# Mutations in a minibinder against a DUF2188 domain-containing protein

The target was a DUF2188 domain-containing protein from Actinomycetota.

Target sequence: MWHWTCHDESGAEVEAPDLVKGQSFPNQSDAETWLGQSWREIRDAGVASVSLHEQGRHVYGPMSLSPAQD

Starting binder sequence: SSLEHRRIFQRYVRKERELVRIFRRKVRGLSKEEKREVYEKILEIARKVKNEYVEEFEKLGDEEMIERVQKIFLIKIQRMVEILNQ

Co-folded model of the target and the binder:
Amino acid sequence: MWHWTCHDESGAEVEAPDLVKGQSFPNQSDAETWLGQSWREIRDAGVASVSLHEQGRHVYGPMSLSPAQD
Amino acid sequence: SSLEHRRIFQRYVRKERELVRIFRRKVRGLSKEEKREVYEKILEIARKVKNEYVEEFEKLGDEEMIERVQKIFLIKIQRMVEILNQ
Repeated sequence: MWHWTCHDESGAEVEAPDLVKGQSFPNQSDAETWLGQSWREIRDAGVASVSLHEQGRHVYGPMSLSPAQD
Repeated sequence: SSLEHRRIFQRYVRKERELVRIFRRKVRGLSKEEKREVYEKILEIARKVKNEYVEEFEKLGDEEMIERVQKIFLIKIQRMVEILNQ
């Protein structure tokens, strides 16, 4: 199962907001697609960056949710 | 980052941009279910390209560029998801 962890501006892991909490995905594509759909709401809830995990394995991140156009 | 690292990164960005353009063209006139099938295929290709460039910057020791590569990948997913939802 795949899931996202949430981090603050310092890079420290924080408790996931309700829309992220408990979300898990059967494959990487579903996790990434969900993030593509949800990232604005996650950012607006105060999350600075996210990291992708497969079970207990870190896959990549932290990946910033700040404006990407900068 | 060096001039070489910036040129590698720009090549990556061009590859991902082209994949989104291909996706947009391929899904014109398709149902949402058909668009999703195309999307899954293009996403897999885009992820493989992202992984190749992450590996390249790992070999070069450029962690900042790894973060930038991953960010571009997220941006391209966002754009494809927008197209899916049209």

All structures and changes in binding described here were predicted by computation, not measured in the laboratory.

## Arg36→Pro/Glu40→Arg/Arg47→Ser/Glu82→Tyr

The starting design served as the parent, the best design so far. Its Arg36 formed a salt bridge with target Asp30, its Glu40 hydrogen-bonded to target Ser29, and its Arg47 lay against target Gln28 while pairing with Glu32. Binder Glu82 had no consistent partner.

By the model's reckoning, this variant was a far weaker binder than the parent, and it could not be placed reliably on the target. Removing two salt bridges and putting proline into helix 2 could each have done harm, but their effects were not separated.

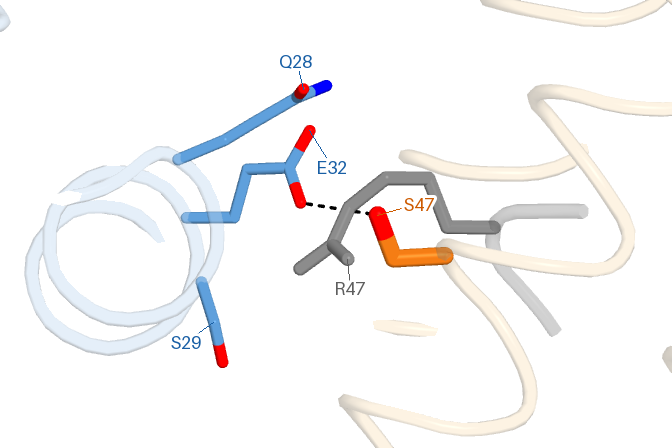
Arg47→Ser near target Gln28, Ser29 and Glu32, with the old side chain gray, the new one orange and target residues blue. Throughout, dashed lines are the polar contacts of just the one model drawn; the text follows the consensus of the predictions, so the two can differ.

## Glu40→Asp

Binder Glu40 hydrogen-bonded to target Ser29 but sat close to the like charge of target Asp30. The predicted interface with aspartate was about as good as the parent's, and the parent was retained. The shorter side chain kept the hydrogen bond and avoided the close approach to Asp30, suggesting that this repulsion had cost little.

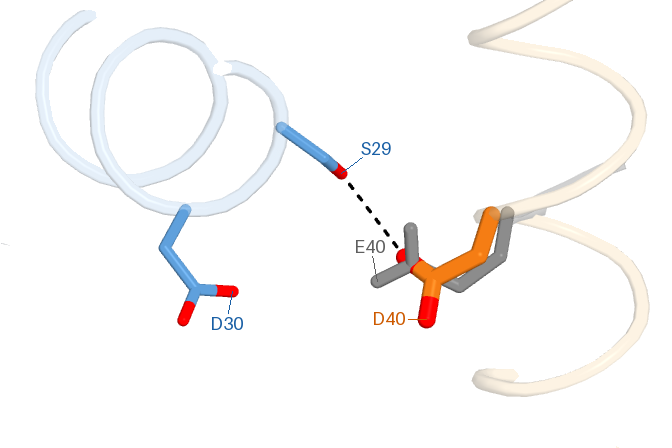
Glu40→Asp beside target Ser29 and Asp30.

## Tyr39→Ser/Arg47→Thr/Phe73→Lys/Asn85→Tyr

Binder Tyr39 rested on target Thr33 and hydrogen-bonded to it. The binder's Arg47 and Phe73 both engaged target Glu32, and its Asn85 grazed target Gln37. After these mutations the modelled interface was far less stable, with no dependable binding geometry. Disturbing contacts from two helices at once probably removed too much support, although no single mutation could be blamed.

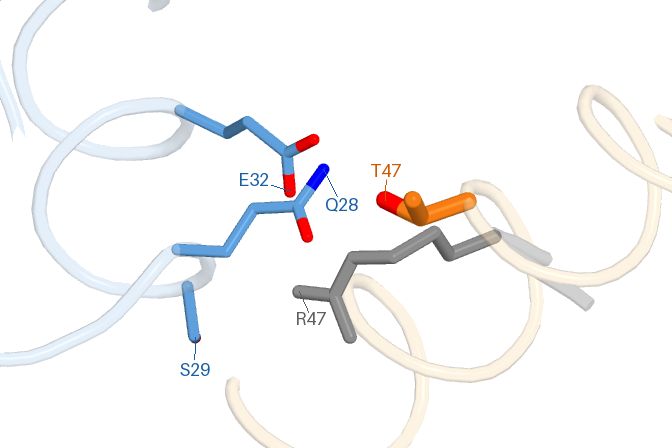
Arg47→Thr, overlaid on the parent's pose, with target Gln28, Ser29 and Glu32.

## Arg47→Phe

This variant changed only Arg47, the helix 2 residue that leaned on target Gln28 and formed a salt bridge with target Glu32. Against the parent, the prediction came out far worse, and the binder's position became uncertain. Phenylalanine offers packing surface but neither positive charge nor hydrogen-bond donors, so the site probably depended on arginine's pairing with the carboxylate.

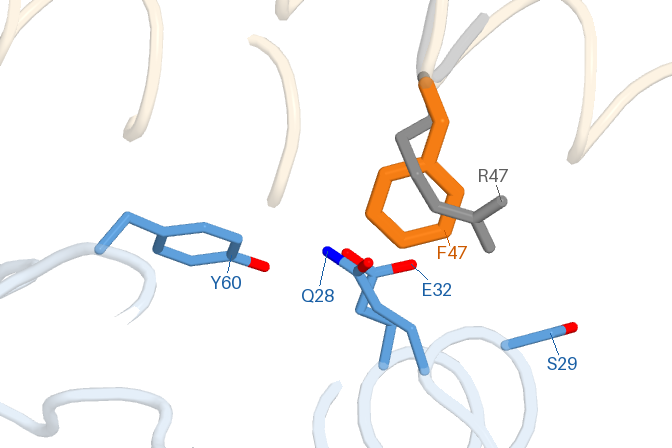
Arg47→Phe, superimposed on the parent's pose, with target Gln28, Ser29, Glu32 and Tyr60.

## Phe73→Asn

Phe73, on binder helix 3, lay against target Glu32. Introducing asparagine was predicted to lower binding. Asn73 hydrogen-bonded to Glu32, and binder Lys50 gained a salt bridge to the same residue, while binder Glu40 lost its hydrogen bond to target Ser29. The new polar contacts apparently did not repay the loss of the ring and that bond, perhaps because polar groups must give up water before they can pair.

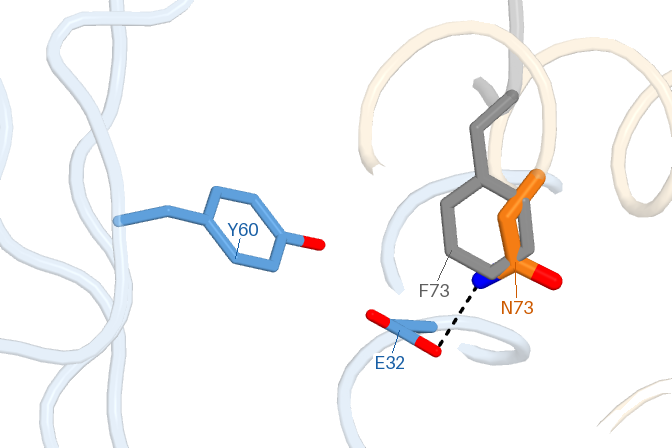
Phe73→Asn with target Glu32 and Tyr60.

## Arg36→Gln

Arg36, on binder helix 2, formed a salt bridge with target Asp30. The model judged the glutamine variant a weaker binder than the parent. Gln36 made no lasting contact with the target, presumably because it lacked both the reach and the charge to hold the aspartate.

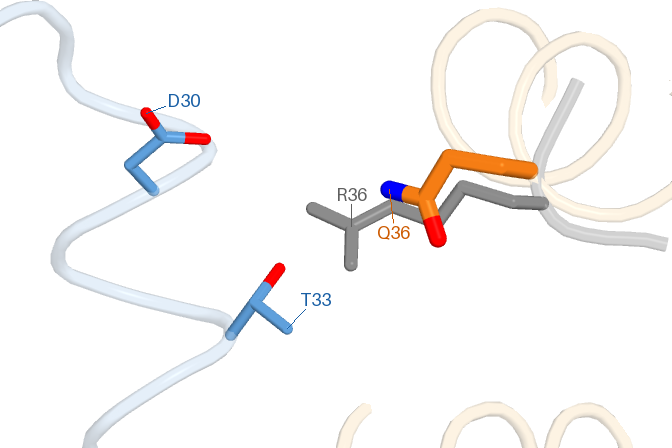
Arg36→Gln near target Asp30 and Thr33.

## Leu74→Glu/Ile75→Val/Ile77→Glu/Glu82→Gln

On binder helix 3, Leu74 nestled against target Leu35 and Met63, and Ile77 against target Glu32. The binder's Ile75 and Glu82 had no regular partners. The predicted interface was far worse than the parent's, and no reliable arrangement of the complex emerged. In the parent's geometry, one new carboxylate would have faced hydrophobic side chains and the other an acid. Either could explain the result, but neither was tested alone.

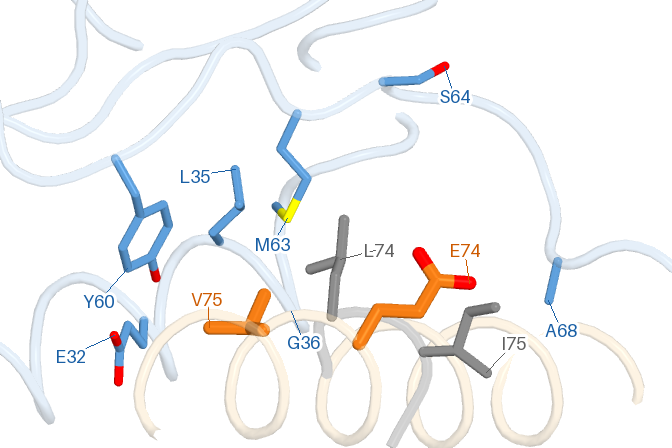
Leu74→Glu/Ile75→Val with target Glu32, Leu35, Gly36, Tyr60 and Met63.

## Gln70→Glu

Binder Gln70, on helix 3, rested against target Met63. With glutamate there, the modelled interface was less stable. Glu70 still touched Met63, so the contacts did not explain the decline. One possibility is that a charge beside this nonpolar residue lost hydration without gaining a partner.

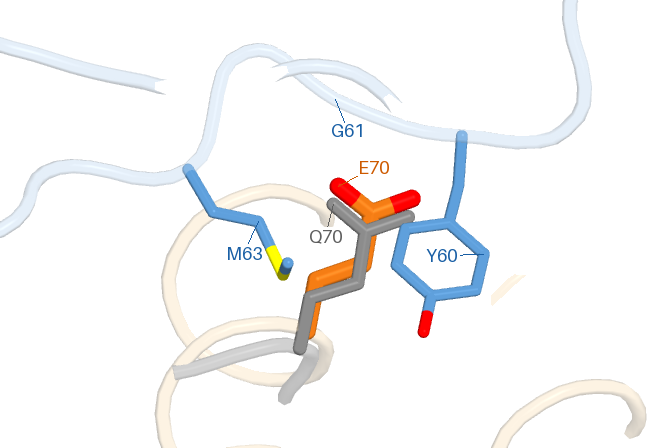
Gln70→Glu beside target Tyr60, Gly61 and Met63.

## Gln78→Glu

Binder Gln78, farther along helix 3, hydrogen-bonded to target Trp39. Compared with the parent, the glutamate variant was predicted to bind better, and it became the new parent.

Glu78 kept the hydrogen bond, settled against target Gly36 and Trp39, and formed a salt bridge with target Arg40. Glutamate has nearly the shape of glutamine, so the gain probably came from complementary charge. The same exchange at binder position 70 had found no such partner.

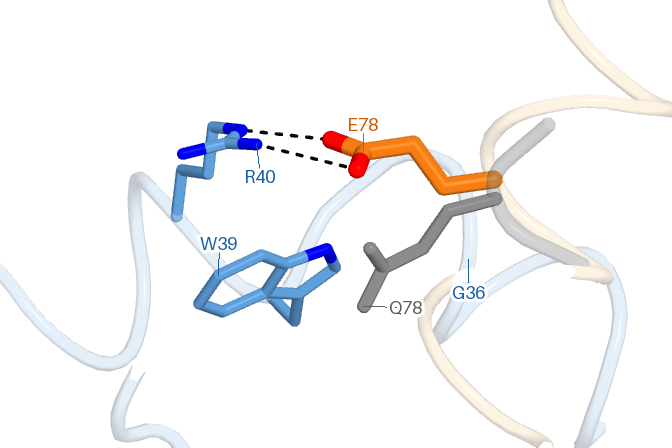
Gln78→Glu with target Gly36, Trp39 and Arg40.

## Arg36→Tyr/Leu43→Trp/Lys50→Phe/Leu74→Gln

The parent's Arg36 paired with target Asp30, its Leu43 lay on target Ser29, and its Lys50 brushed target Tyr60. Its Leu74 now touched target Trp39 as well as Leu35 and Met63. Introducing these mutations was expected to lower binding greatly, and the model could not settle on a placement. A lost salt bridge, added bulk and a polar amide in a hydrophobic patch were all possible contributors.

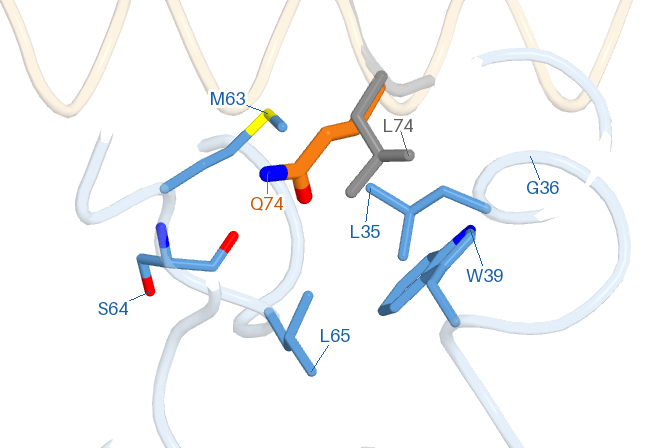
Leu74→Gln, overlaid on the parent's pose, with target Leu35, Gly36, Trp39 and Met63.

## Asp62→Ser/Glu64→Lys/Gln70→His/Ile75→Leu

The binder's Asp62, in a loop, and Glu64, on helix 3, made no consistent target contact. Its Gln70 touched target Met63 and, in this parent, hydrogen-bonded to the backbone of target Pro62. Its Ile75 only skimmed target Ala68. By the model's estimate, the variant was a stronger binder than the parent, and all four mutations were carried forward.

His70 lay against target Tyr60 and Met63, without the backbone bond, and Leu75 reached target Trp39. Binder Ser62 and Lys64 found no steady partners. Better packing against the two aromatic residues was a plausible cause, although making the binder more positive could also have suited this acidic target. No mutation could be credited alone.

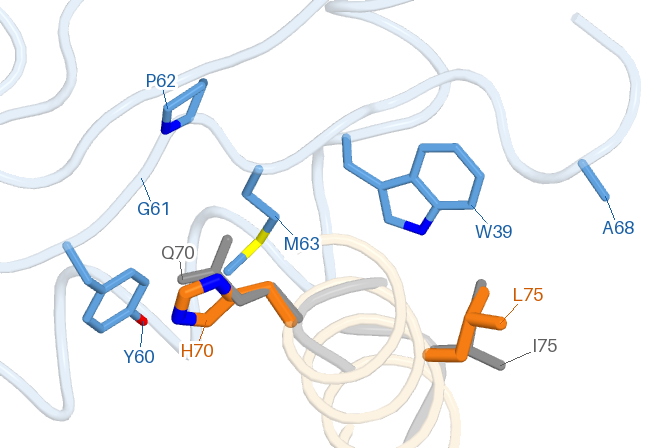
Gln70→His/Ile75→Leu with target Trp39, Tyr60, Pro62, Met63 and Ala68.

## Arg47→Ser/His70→Leu/Lys71→Met/Ile77→His

The binder's Arg47 engaged target Gln28 and Glu32, its His70 touched target Tyr60 and Met63, its Lys71 hydrogen-bonded to the backbone of target Ser64, and its Ile77 rested on target Glu32. The computed interface was far poorer than the parent's, with no trustworthy bound position. Losing Arg47 may have been enough, since every variant lacking it fared badly, but the other mutations could have added to the damage.

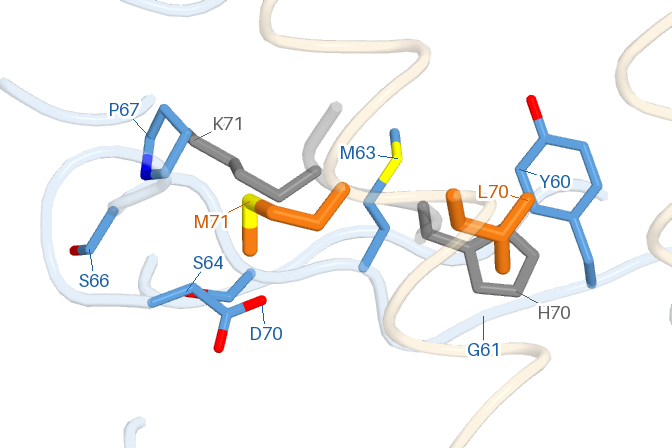
His70→Leu/Lys71→Met near target Tyr60, Met63, Ser64 and Ser66.

## Lys71→Val

Binder Lys71, on helix 3, donated a hydrogen bond to the backbone of Ser64 in a target loop. The interface after mutation to valine was predicted to be less stable. Val71 made only glancing contact with target Met63, Ser64 and Ala68. Its short, nonpolar side chain could not replace the hydrogen bond, which probably accounted for the decline.

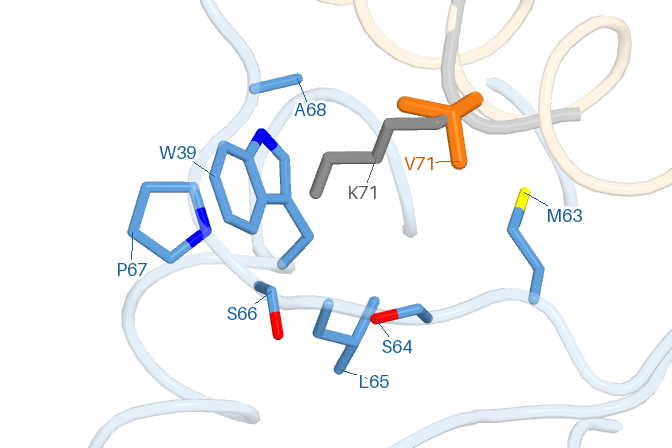
Lys71→Val with target Met63, Ser64, Ser66 and Ala68.

## Leu75→Glu

Binder Leu75 sat against target Trp39. Relative to the parent, predicted binding with glutamate was far worse. Glu75 lost the tryptophan contact and scarcely reached target Ala68. This position apparently needed nonpolar surface, even though glutamate had been favored just one helical turn away, at binder position 78, where it had a salt-bridge partner.

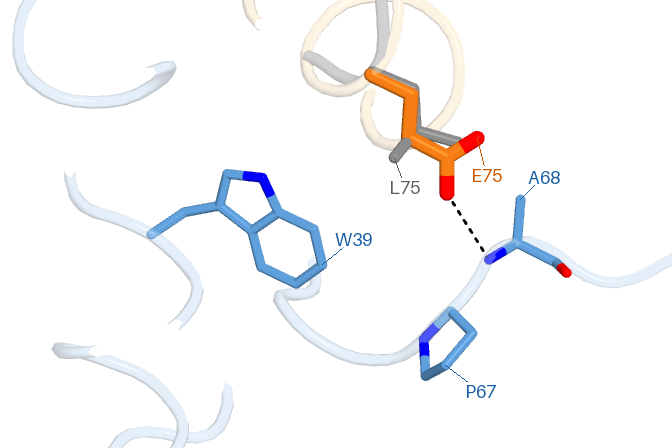
Leu75→Glu near target Trp39, Pro67 and Ala68.

## Leu74→Trp

Binder Leu74 occupied the hydrophobic patch formed by target Leu35, Trp39 and Met63. Introducing tryptophan was predicted to lower binding sharply. Trp74 still touched Leu35 and Met63, but both it and the neighboring binder Leu75 lost contact with target Trp39. The large ring probably disturbed a close fit, suggesting that size mattered here as well as hydrophobicity.

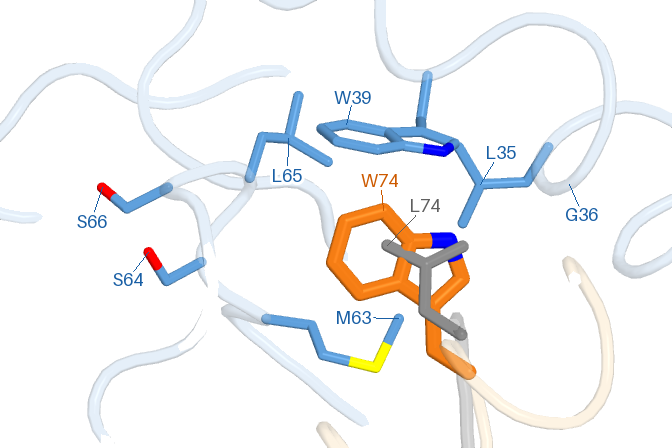
Leu74→Trp among target Leu35, Gly36, Trp39 and Met63.

## Arg17→Lys

Arg17, on binder helix 1, had no persistent contact with the target. In the model's assessment, the lysine variant was about as good a binder as the parent, which was retained. Lys17 also stayed clear of the target, so a swap that preserved charge presumably had little to disturb.

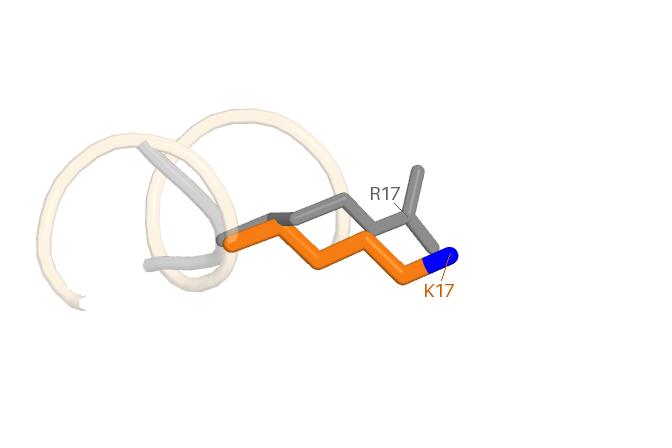
Arg17→Lys, with no target residue near enough to be drawn.

## The final design

The best design carried Asp62→Ser/Glu64→Lys/Gln70→His/Ile75→Leu/Gln78→Glu. It was predicted to bind far better than the starting design, and its interface was modelled with confidence.

Final binder sequence: SSLEHRRIFQRYVRKERELVRIFRRKVRGLSKEEKREVYEKILEIARKVKNEYVEEFEKLGSEKMIERVHKIFLLKIERMVEILNQ

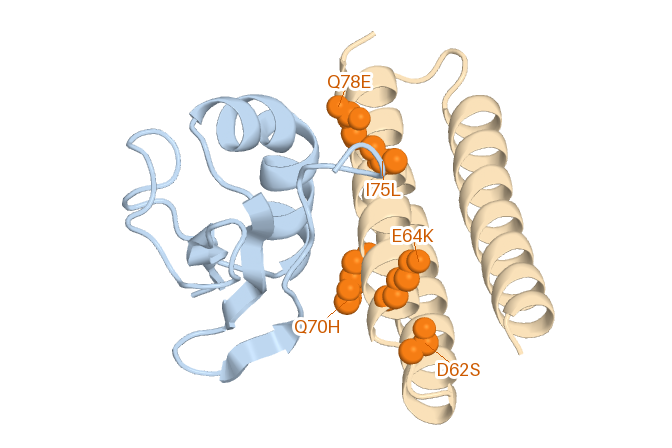
The whole final complex, with the target pale blue, the binder pale orange and side chains that differ from the start as orange spheres.

## What this target wants from a binder

On binder helix 2, the predictions favored positive charge facing the target's acids, above all Arg47 against target Glu32. Binder Arg36 was preferred to glutamine, although its salt bridge with target Asp30 was not among the final design's steady contacts. Binder position 40 accepted either glutamate or aspartate as a partner for target Ser29.

On helix 3, they favored leucine at 74 against target Leu35, Trp39 and Met63, leucine at 75 against Trp39, and phenylalanine at 73 over target Glu32. Around this nonpolar center, binder Lys71 reached the target's loop backbone, and binder Glu78 joined target Trp39 and Arg40. Binder His70 fitted against target Tyr60 and Met63, but its contribution was never isolated, nor were those of the binder's Tyr39, Leu43, Ile77 and Val81.

The predictions disfavored replacing binder Arg47, putting a polar or oversized side chain at 74, shortening Lys71 to valine, and trading the ring at 73 for a small amide. Introduced singly, a new carboxylate was favored at 78, where it met a positive charge, and disfavored at 70 and 75, where it did not.